Target, a bacterial PilZ domain-containing protein: MFEAKRRFQRIRTDAEAKISAPIMGGVPDKARVGELGLGGCLFHTEERIGVGRMFMLYLNLAGREVSAVVKILYDYVNEDGMVCSGAEFLDVEDEDLAVLTGFIDKHVSGTPATLN

Starting design, a 93-residue minibinder: NVNVDVDVDIDVDGNNVFVILYVDDDVYVFATNGEPYPVDGDGDLSKEVEEDDDSKTLTGTLIKDGYIYTVTVVYDKENETAEIVDLTVTPAQ

Backbone model:
Amino acid sequence: MFEAKRRFQRIRTDAEAKISAPIMGGVPDKARVGELGLGGCLFHTEERIGVGRMFMLYLNLAGREVSAVVKILYDYVNEDGMVCSGAEFLDVEDEDLAVLTGFIDKHVSGTPATLN
Amino acid sequence: NVNVDVDVDIDVDGNNVFVILYVDDDVYVFATNGEPYPVDGDGDLSKEVEEDDDSKTLTGTLIKDGYIYTVTVVYDKENETAEIVDLTVTPAQ
Repeated sequence: MFEAKRRFQRIRTDAEAKISAPIMGGVPDKARVGELGLGGCLFHTEERIGVGRMFMLYLNLAGREVSAVVKILYDYVNEDGMVCSGAEFLDVEDEDLAVLTGFIDKHVSGTPATLN
Repeated sequence: NVNVDVDVDIDVDGNNVFVILYVDDDVYVFATNGEPYPVDGDGDLSKEVEEDDDSKTLTGTLIKDGYIYTVTVVYDKENETAEIVDLTVTPAQ
């Protein structure tokens, strides 16, 4: 029997993030991260960034900043008119990975009944 | 024998189901809405979506390097959950 799961567990959250913007204007420099895992995240912005785009995302996790190189895998527009982007992490420094891991572990331990 | 790492992620937001197929370093997306596309990689992609009152079933197909990769996901509308019910790799003719 084969049961498929996400490669990494994801949690629901509401974290501020900053985007290292491209040269051109009109790309948002702020994002809200709604789902987060060790392998990627789902975040929303006011404007579309684009599938396949790669950039630096700076996540604020309970006052600790984690930086990650991300690539957009898909996007869609939610009911509020915000653009939601699903992205995978391509690179996270070891020090930041430890912060990310600790944040996810604490969130899972703190609210197991309301996540999933 | 082919040593190929195959993995699948599913992301769900309301009525949108995104199936992300990883074949080694290549990445492909099948969605219930819109055409399938490679994020990274090549090959022939197709999908089929069946919908009834309670569920959506997405079957994604990738033909690449002489193999057929098939992934089937069932999305439960009431519970807003998705499940991989089949993932196969077979030689192409």

The site centres on a target strand carrying Lys71, Leu73, Tyr74 and Tyr76, with Val51, Glu35, Leu42, His44 and Asn78 also within it. It extends to the target's N-terminal loop, which contributes Phe2 and the basic residues Lys5, Arg6, Arg7, Arg10 and Arg12.

The structures and outcomes here are all computed predictions, not measurements. Each trial modifies the baseline, meaning the best design so far, and every replacement is in the binder.

## Trial 1: positions 13, 16, 22 and 40

The combination of p.Asp13Ile, p.Asn16Val, p.Tyr22Asp and p.Asp40Phe comes out behind in the prediction. In the starting binder, Asp13 hydrogen-bonds to and rests against target Tyr76, which Asn16 only grazes. Binder Tyr22 lies against target Arg7, and Asp40 forms a salt bridge with target Lys71.

The variant has no reliable docked arrangement to inspect. Isoleucine and phenylalanine cannot reproduce the aspartates' polar interactions, and position 22 loses its ring, but the blame cannot be assigned to any one replacement.

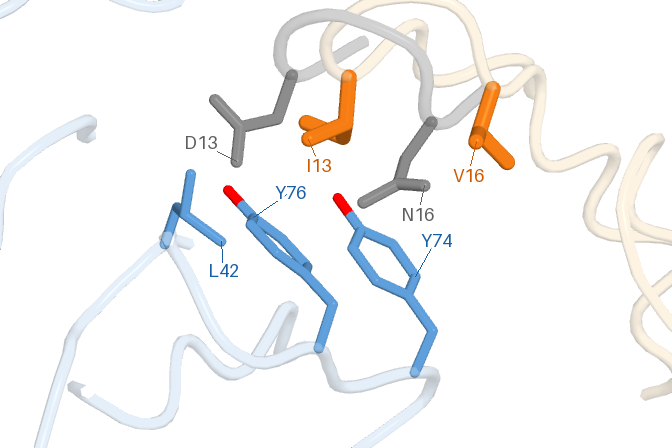
Binder p.Asp13Ile and p.Asn16Val near target Leu42, Tyr74 and Tyr76, with old side chains gray, new ones orange and target residues blue. Only one of the repeated predictions is pictured each time, with dashes for its possible hydrogen bonds; the text counts only contacts that most of the models share.

## Trial 2: positions 11, 37 and 40

With p.Asp11Asn, p.Tyr37Lys and p.Asp40Glu, predicted affinity is essentially unchanged. Binder Asp11 has salt bridges to target Arg6 and Arg10 but also sits near the like-charged target Glu35. Neutral Asn11 sheds both the attraction and the repulsion while keeping the hydrogen bond and packing with target Tyr74.

Binder Lys37 gives up the tyrosine's contacts with target Val51 and the Leu73 backbone, and Glu40 hardly reaches target Lys71. The binder shifts, and its Asp13 moves its hydrogen bond from target Tyr76 to Tyr74. Gains and losses may cancel, so the baseline stays.

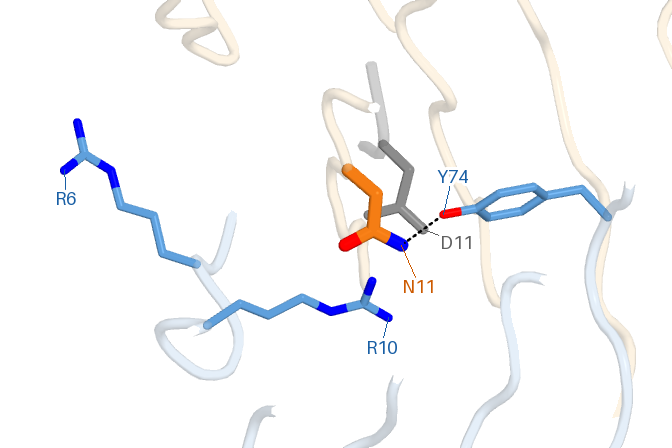
Binder p.Asp11Asn with target Arg6, Arg10 and Tyr74.

## Trial 3: position 37

On its own, p.Tyr37Trp is inferior by the score. Binder Tyr37, on the fourth strand, touches target Val51 and hydrogen-bonds to the backbone of target Leu73. With tryptophan, the complex cannot be modelled with confidence.

The lysine in trial 2 also loses these contacts, yet that variant holds level. The trouble may therefore be the bulk of a rigid double ring, more than the missing hydroxyl.

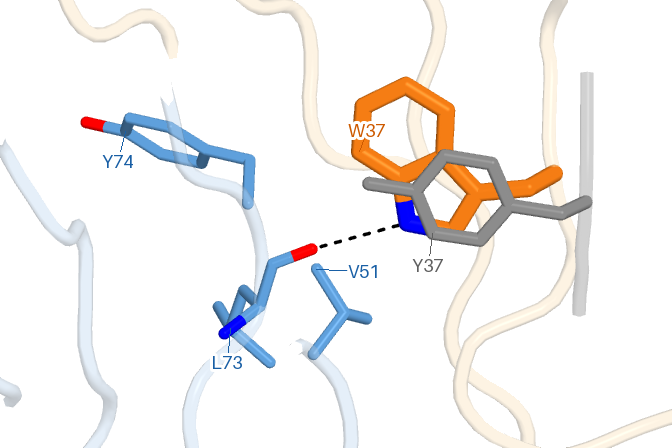
Binder p.Tyr37Trp beside target Val51, Leu73 and Tyr74.

## Trial 4: position 18

The replacement p.Phe18Tyr finishes level with the baseline in the prediction and is not kept. Both rings, projecting from the binder's second strand, sit against target Tyr74 and Tyr76. The added hydroxyl finds no partner, while binder Asp13 loses its hydrogen bond to target Tyr76 and Ile84 leaves target Ala4. The shared aromatic ring seems to be what matters.

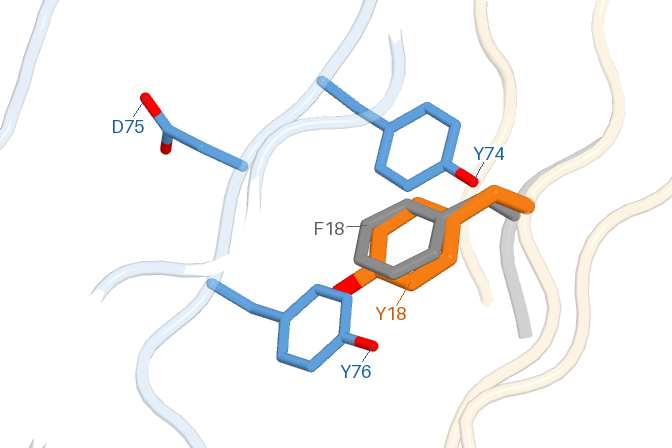
Binder p.Phe18Tyr with target Tyr74, Asp75 and Tyr76.

## Trial 5: positions 3, 5, 10 and 28

Together, p.Asn3Asp, p.Asp5Asn, p.Ile10Val and p.Tyr28Phe are expected to enhance affinity, and all four enter the baseline. Binder positions 3 and 28 have no lasting target contact before or after. Asn5 gains contact with target Lys5, whereas position 10 loses its backbone hydrogen bond to target Arg6.

The binder also repositions. Its Asp9 stops packing against target Arg7, and now touches and hydrogen-bonds to target Tyr74. Binder Asp11 settles against target Tyr76, away from both Arg10 and the repulsive Glu35. This new fit around the two tyrosines may explain the gain, though no single replacement can be credited.

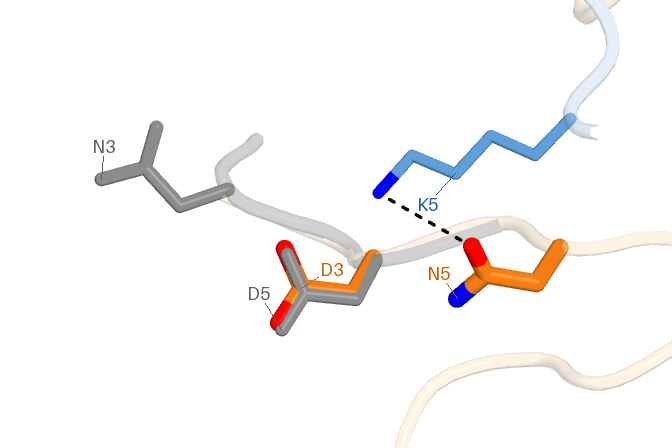
Binder p.Asp5Asn and p.Asn3Asp with target Lys5, the old binder superimposed on the new pose.

## Trial 6: positions 6, 20 and 84

A variant carrying p.Val6Phe, p.Ile20Tyr and p.Ile84Asn falls far behind in the prediction. Binder Val6 and Ile84 only brush target Lys5, while Ile20 is seated against target Leu73 and Tyr74. No dependable pose emerges for the variant.

Tyrosine could overcrowd the space that isoleucine fills. The other two replacements also alter the size or polarity of strand residues and could disturb the binder's own fold.

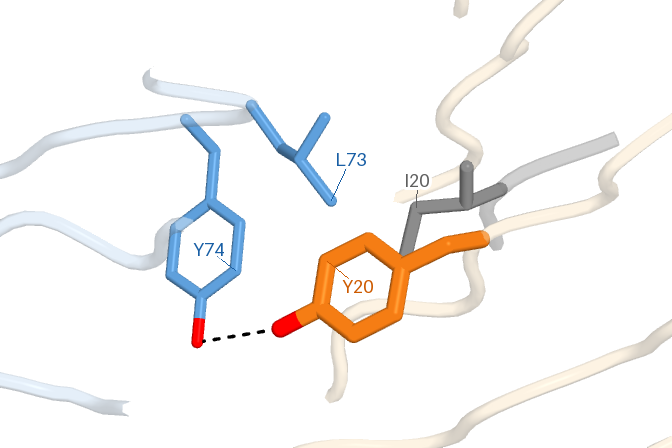
Binder p.Ile20Tyr next to target Leu73 and Tyr74.

## Trial 7: position 11

The single replacement p.Asp11Pro is superior by the score and is carried forward. By now, binder Asp11 merely leans on target Tyr76, with no salt bridge to justify its charge. Proline keeps that contact, offers a nonpolar ring to the aromatic side chain and restricts the loop's backbone, any of which could help.

Elsewhere, binder Asp7 gains a salt bridge to target Arg7. Binder Asp13, Ile20 and Val39 lose packing with target Glu79, Tyr74 and Lys71, respectively.

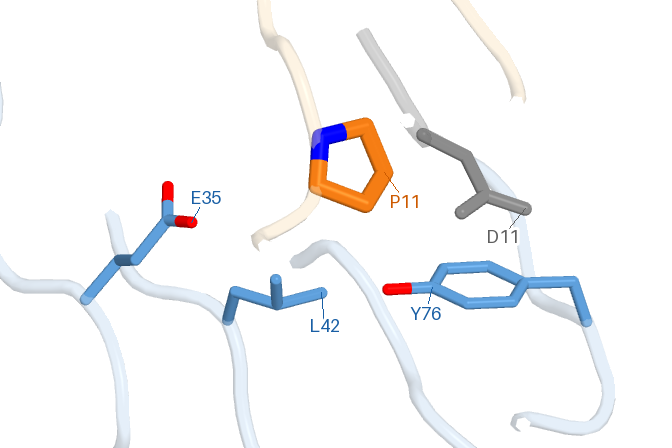
Binder p.Asp11Pro with target Glu35, Leu42 and Tyr76.

## Trial 8: positions 4, 22 and 82

Combining p.Val4Asn, p.Tyr22Met and p.Ala82Asp is expected to reduce affinity sharply. In the baseline, binder Val4 meets target Phe2, Tyr22 lies along target Arg7 and hydrogen-bonds to Glu88, and the Ala82 backbone bonds to target Arg6.

The variant's placement is too uncertain to read. Asparagine is a poor partner for a phenyl ring, methionine lacks the tyrosine hydroxyl, and aspartate is generally unfavorable in strands. Any of these might contribute.

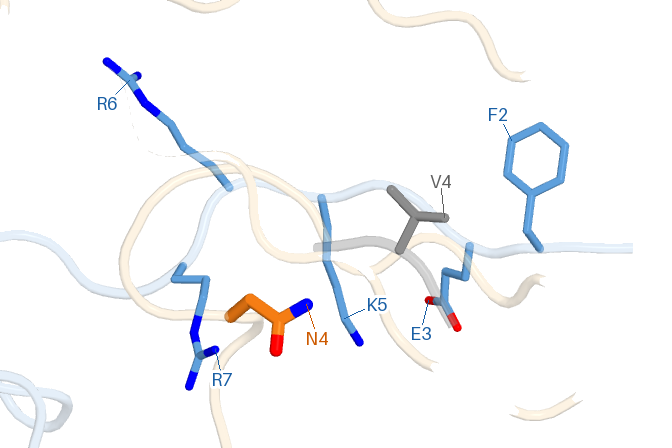
Binder p.Val4Asn, laid onto the earlier design's pose, with target Phe2, Glu3, Lys5, Arg6 and Arg7.

## Trial 9: position 40

Here p.Asp40Ser comes out ahead in the prediction and joins the baseline. Binder Asp40 forms a salt bridge with target Lys71, whereas the shorter, neutral serine makes only glancing contact with it.

The contacts do not explain the improvement. They do suggest that this ion pair is dispensable, as salt bridges often are when water competes for both partners.

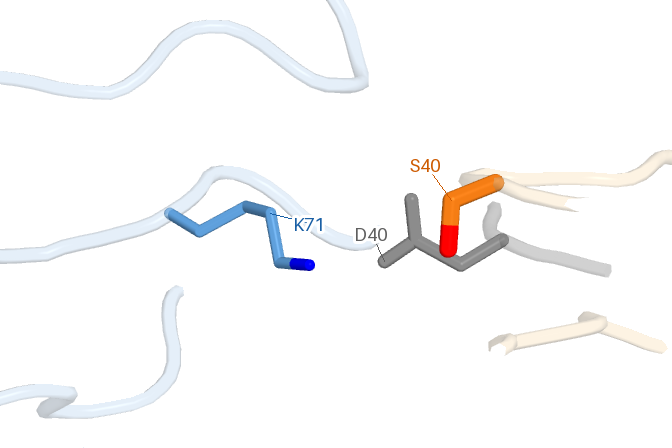
Binder p.Asp40Ser and target Lys71.

## Trial 10: position 12

Introducing p.Val12Tyr makes no real difference by the score, so valine stays. In this binder loop position, either residue touches target Arg12 and Glu35 and makes a backbone hydrogen bond to Glu35. The larger ring reaches no additional partner in this model, which fits the flat result.

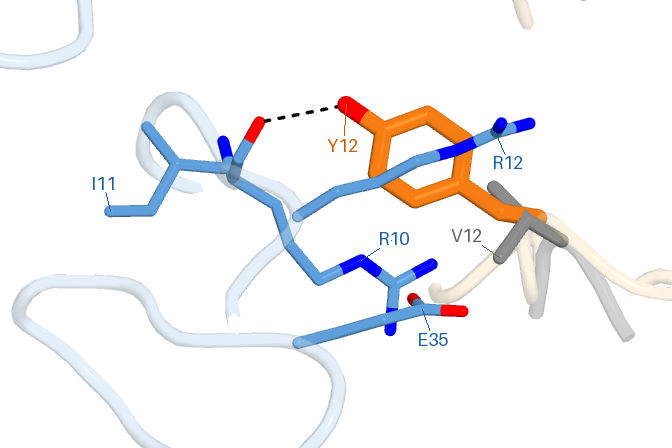
Binder p.Val12Tyr with target Arg10, Ile11, Arg12 and Glu35.

## Trial 11: position 20

The conservative p.Ile20Val is expected to reduce affinity. Binder Val20 still touches target Leu73, but Pro11 loses the contact it has in this baseline with target Tyr74, and Asp13 loses its hydrogen bond to target Tyr76.

One carbon fewer may alter how the strand sits, with consequences for the nearby loop. Taken with the less clear-cut tyrosine result in trial 6, this suggests that isoleucine is about the size the spot needs.

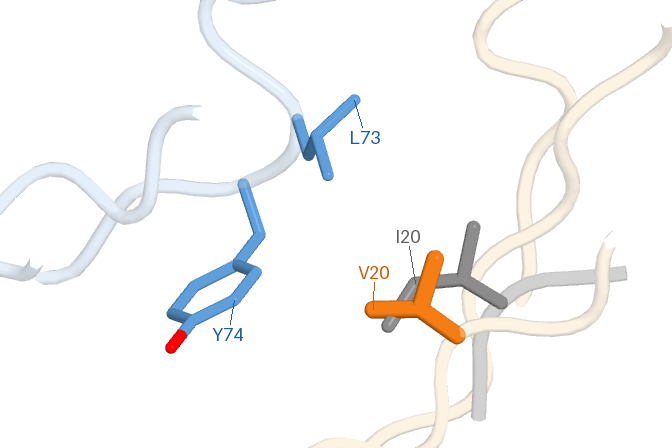
Binder p.Ile20Val against target Leu73 and Tyr74.

## Trial 12: positions 1, 4, 11 and 31

The set p.Asn1Gly, p.Val4Tyr, p.Pro11Asp and p.Ala31Pro proves inferior by the score. Binder positions 1 and 31 stay clear of the target, and Tyr4 fails to keep valine's contact with target Phe2.

Baseline Pro11 nestles against target Leu42, Tyr74 and Tyr76. Aspartate instead forms salt bridges with target Arg6 and Arg10, and touches and hydrogen-bonds to Tyr74. The binder moves, and its Asp9 loses its own links to target Arg10 and Tyr74. The new ion pairs thus seem to displace existing ones. This agrees with trial 7, although the other replacements may share responsibility.

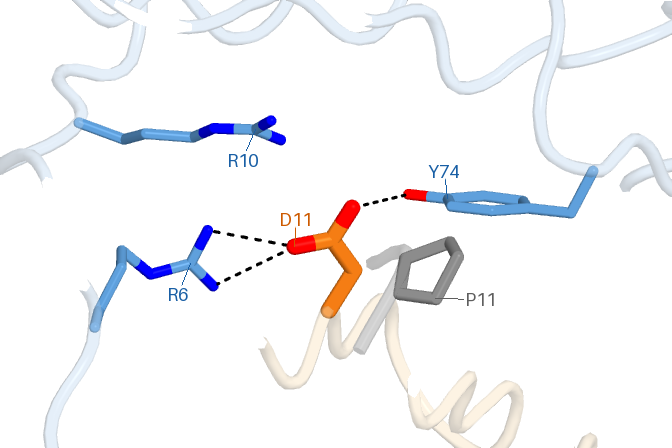
Binder p.Pro11Asp with target Arg6, Arg10 and Tyr74, the old binder superimposed on the new pose.

## Trial 13: positions 18, 82 and 89

With p.Phe18His, p.Ala82Gly and p.Val89Ala, the design ends up a long way behind in the prediction. Binder Phe18 spans target Tyr74 and Tyr76, Val89 meets target Phe2, and Ala82 has no persistent contact at this stage.

No trustworthy complex is obtained. Histidine is smaller and more polar than phenylalanine, alanine offers less surface than valine, and glycine can loosen a strand. These effects cannot be separated here.

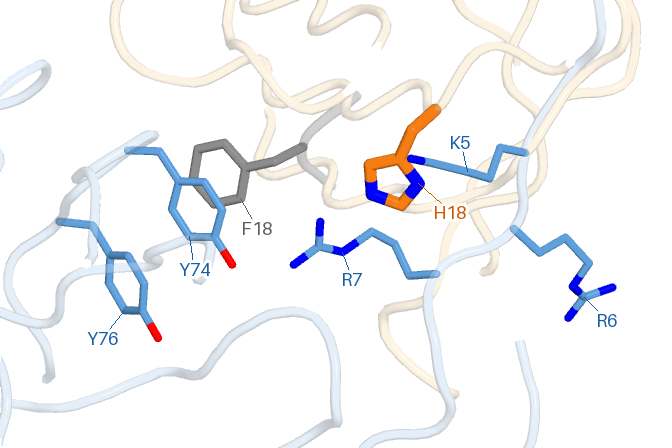
Binder p.Phe18His, laid onto the earlier design's pose, with target Lys5, Arg6, Arg7, Tyr74 and Tyr76.

## Trial 14: position 18

Alone, p.Phe18Asn is far inferior by the score. It exchanges the binder ring that lies on target Tyr74 and Tyr76 for a small polar amide, and the model no longer settles on a credible pose.

Tyrosine is tolerated here, while the asparagine and histidine variants both fare badly. The likely requirement is a large, mostly nonpolar aromatic face.

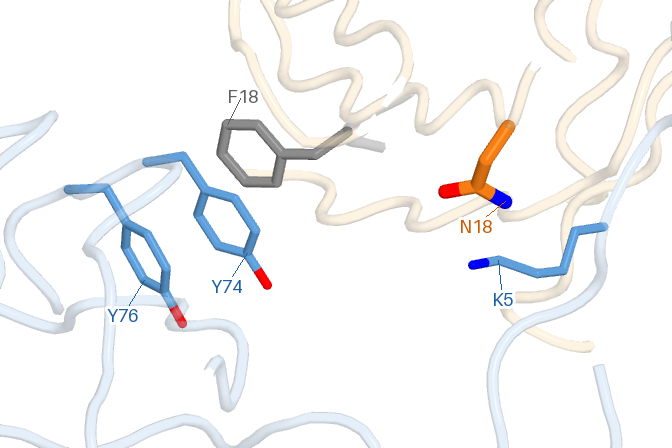
Binder p.Phe18Asn, laid onto the earlier design's pose, with target Lys5, Tyr74 and Tyr76.

## Trial 15: position 2

The replacement p.Val2Leu is expected to reduce affinity greatly. Binder Val2, near the chain's start, makes no consistent contact with the target, yet the leucine variant cannot be placed with confidence. The contacts offer no explanation. An effect on the binder's fold is possible, as is a fragile prediction.

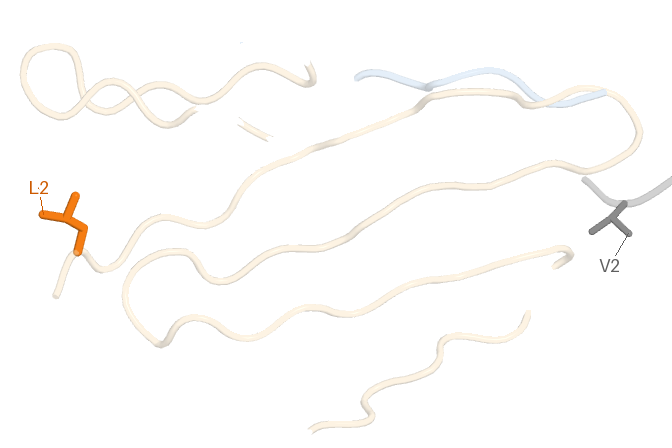
Binder p.Val2Leu, laid onto the earlier design's pose, with no target residue close enough to draw.

## Trial 16: positions 12, 31 and 40

Together, p.Val12Tyr, p.Ala31Asp and p.Ser40Asp come out ahead in the prediction and are all kept. Binder Tyr12 retains valine's packing with target Arg12 and Glu35 and extends to Gly34, Leu42 and His44. A hydrogen bond to target His44 takes the place of the backbone bond to Glu35.

Next door, binder Asp13 gains hydrogen bonds to target His44 and Asn78. Asp40 restores the salt bridge with target Lys71, and position 31 remains away from the interface.

The broader loop contact is a plausible source of the gain. However, Tyr12 alone changes little in trial 10, and serine beats Asp40 in trial 9, so the credit belongs to the combination.

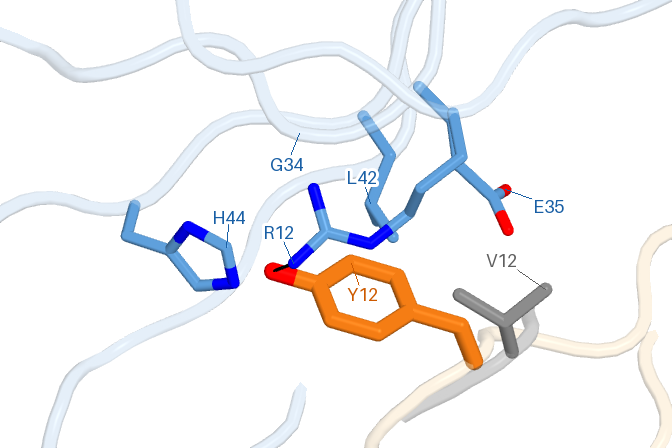
Binder p.Val12Tyr with target Arg12, Gly34, Glu35, Leu42 and His44.

## The resulting design

The design from trial 16 is the best overall. It comes out far ahead of the start in the prediction, with a confidently modelled interface. Its net replacements are p.Asn3Asp, p.Asp5Asn, p.Ile10Val, p.Asp11Pro, p.Val12Tyr, p.Tyr28Phe and p.Ala31Asp.

Final sequence: NVDVNVDVDVPYDGNNVFVILYVDDDVFVFDTNGEPYPVDGDGDLSKEVEEDDDSKTLTGTLIKDGYIYTVTVVYDKENETAEIVDLTVTPAQ

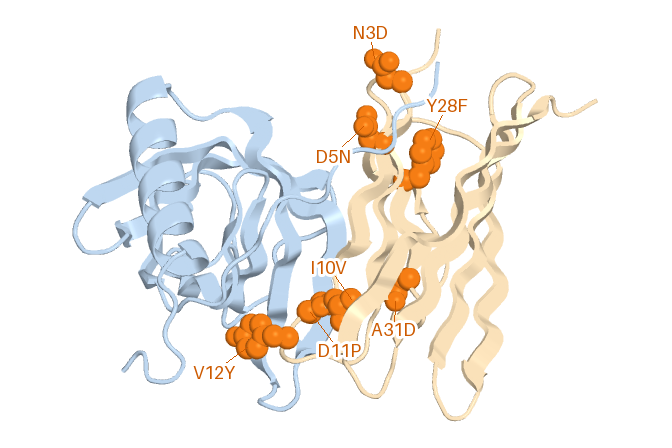
The whole final complex, with the target pale blue, the binder pale orange and side chains that differ from the start as orange spheres.

## What this target wants

The predictions favor a binder built around target Leu73, Tyr74 and Tyr76. Single replacements support phenylalanine or tyrosine at binder position 18, isoleucine over valine at 20, and proline over aspartate at 11. Binder Val39 adds contact with target Leu73, and Tyr37 suits target Val51 and the Leu73 backbone.

Around that core, the best model has binder Asp9 pairing with target Arg10 and Tyr74, Tyr12 covering the patch from target Arg12 to His44, and Asp13 hydrogen-bonding to target His44, Tyr76 and Asn78. Binder Tyr22 bonds to target Glu88, and Val4 and Val89 give target Phe2 nonpolar partners. Support for these comes from contacts and combined replacements, so it is less direct. Position 40 can take aspartate or serine.

The predictions argue against a small polar residue at binder position 18, a shorter side chain at 20, tryptophan at 37 and, for unclear reasons, leucine at 2. They also give little reason to chase salt bridges at the expense of close packing on the target's two tyrosines.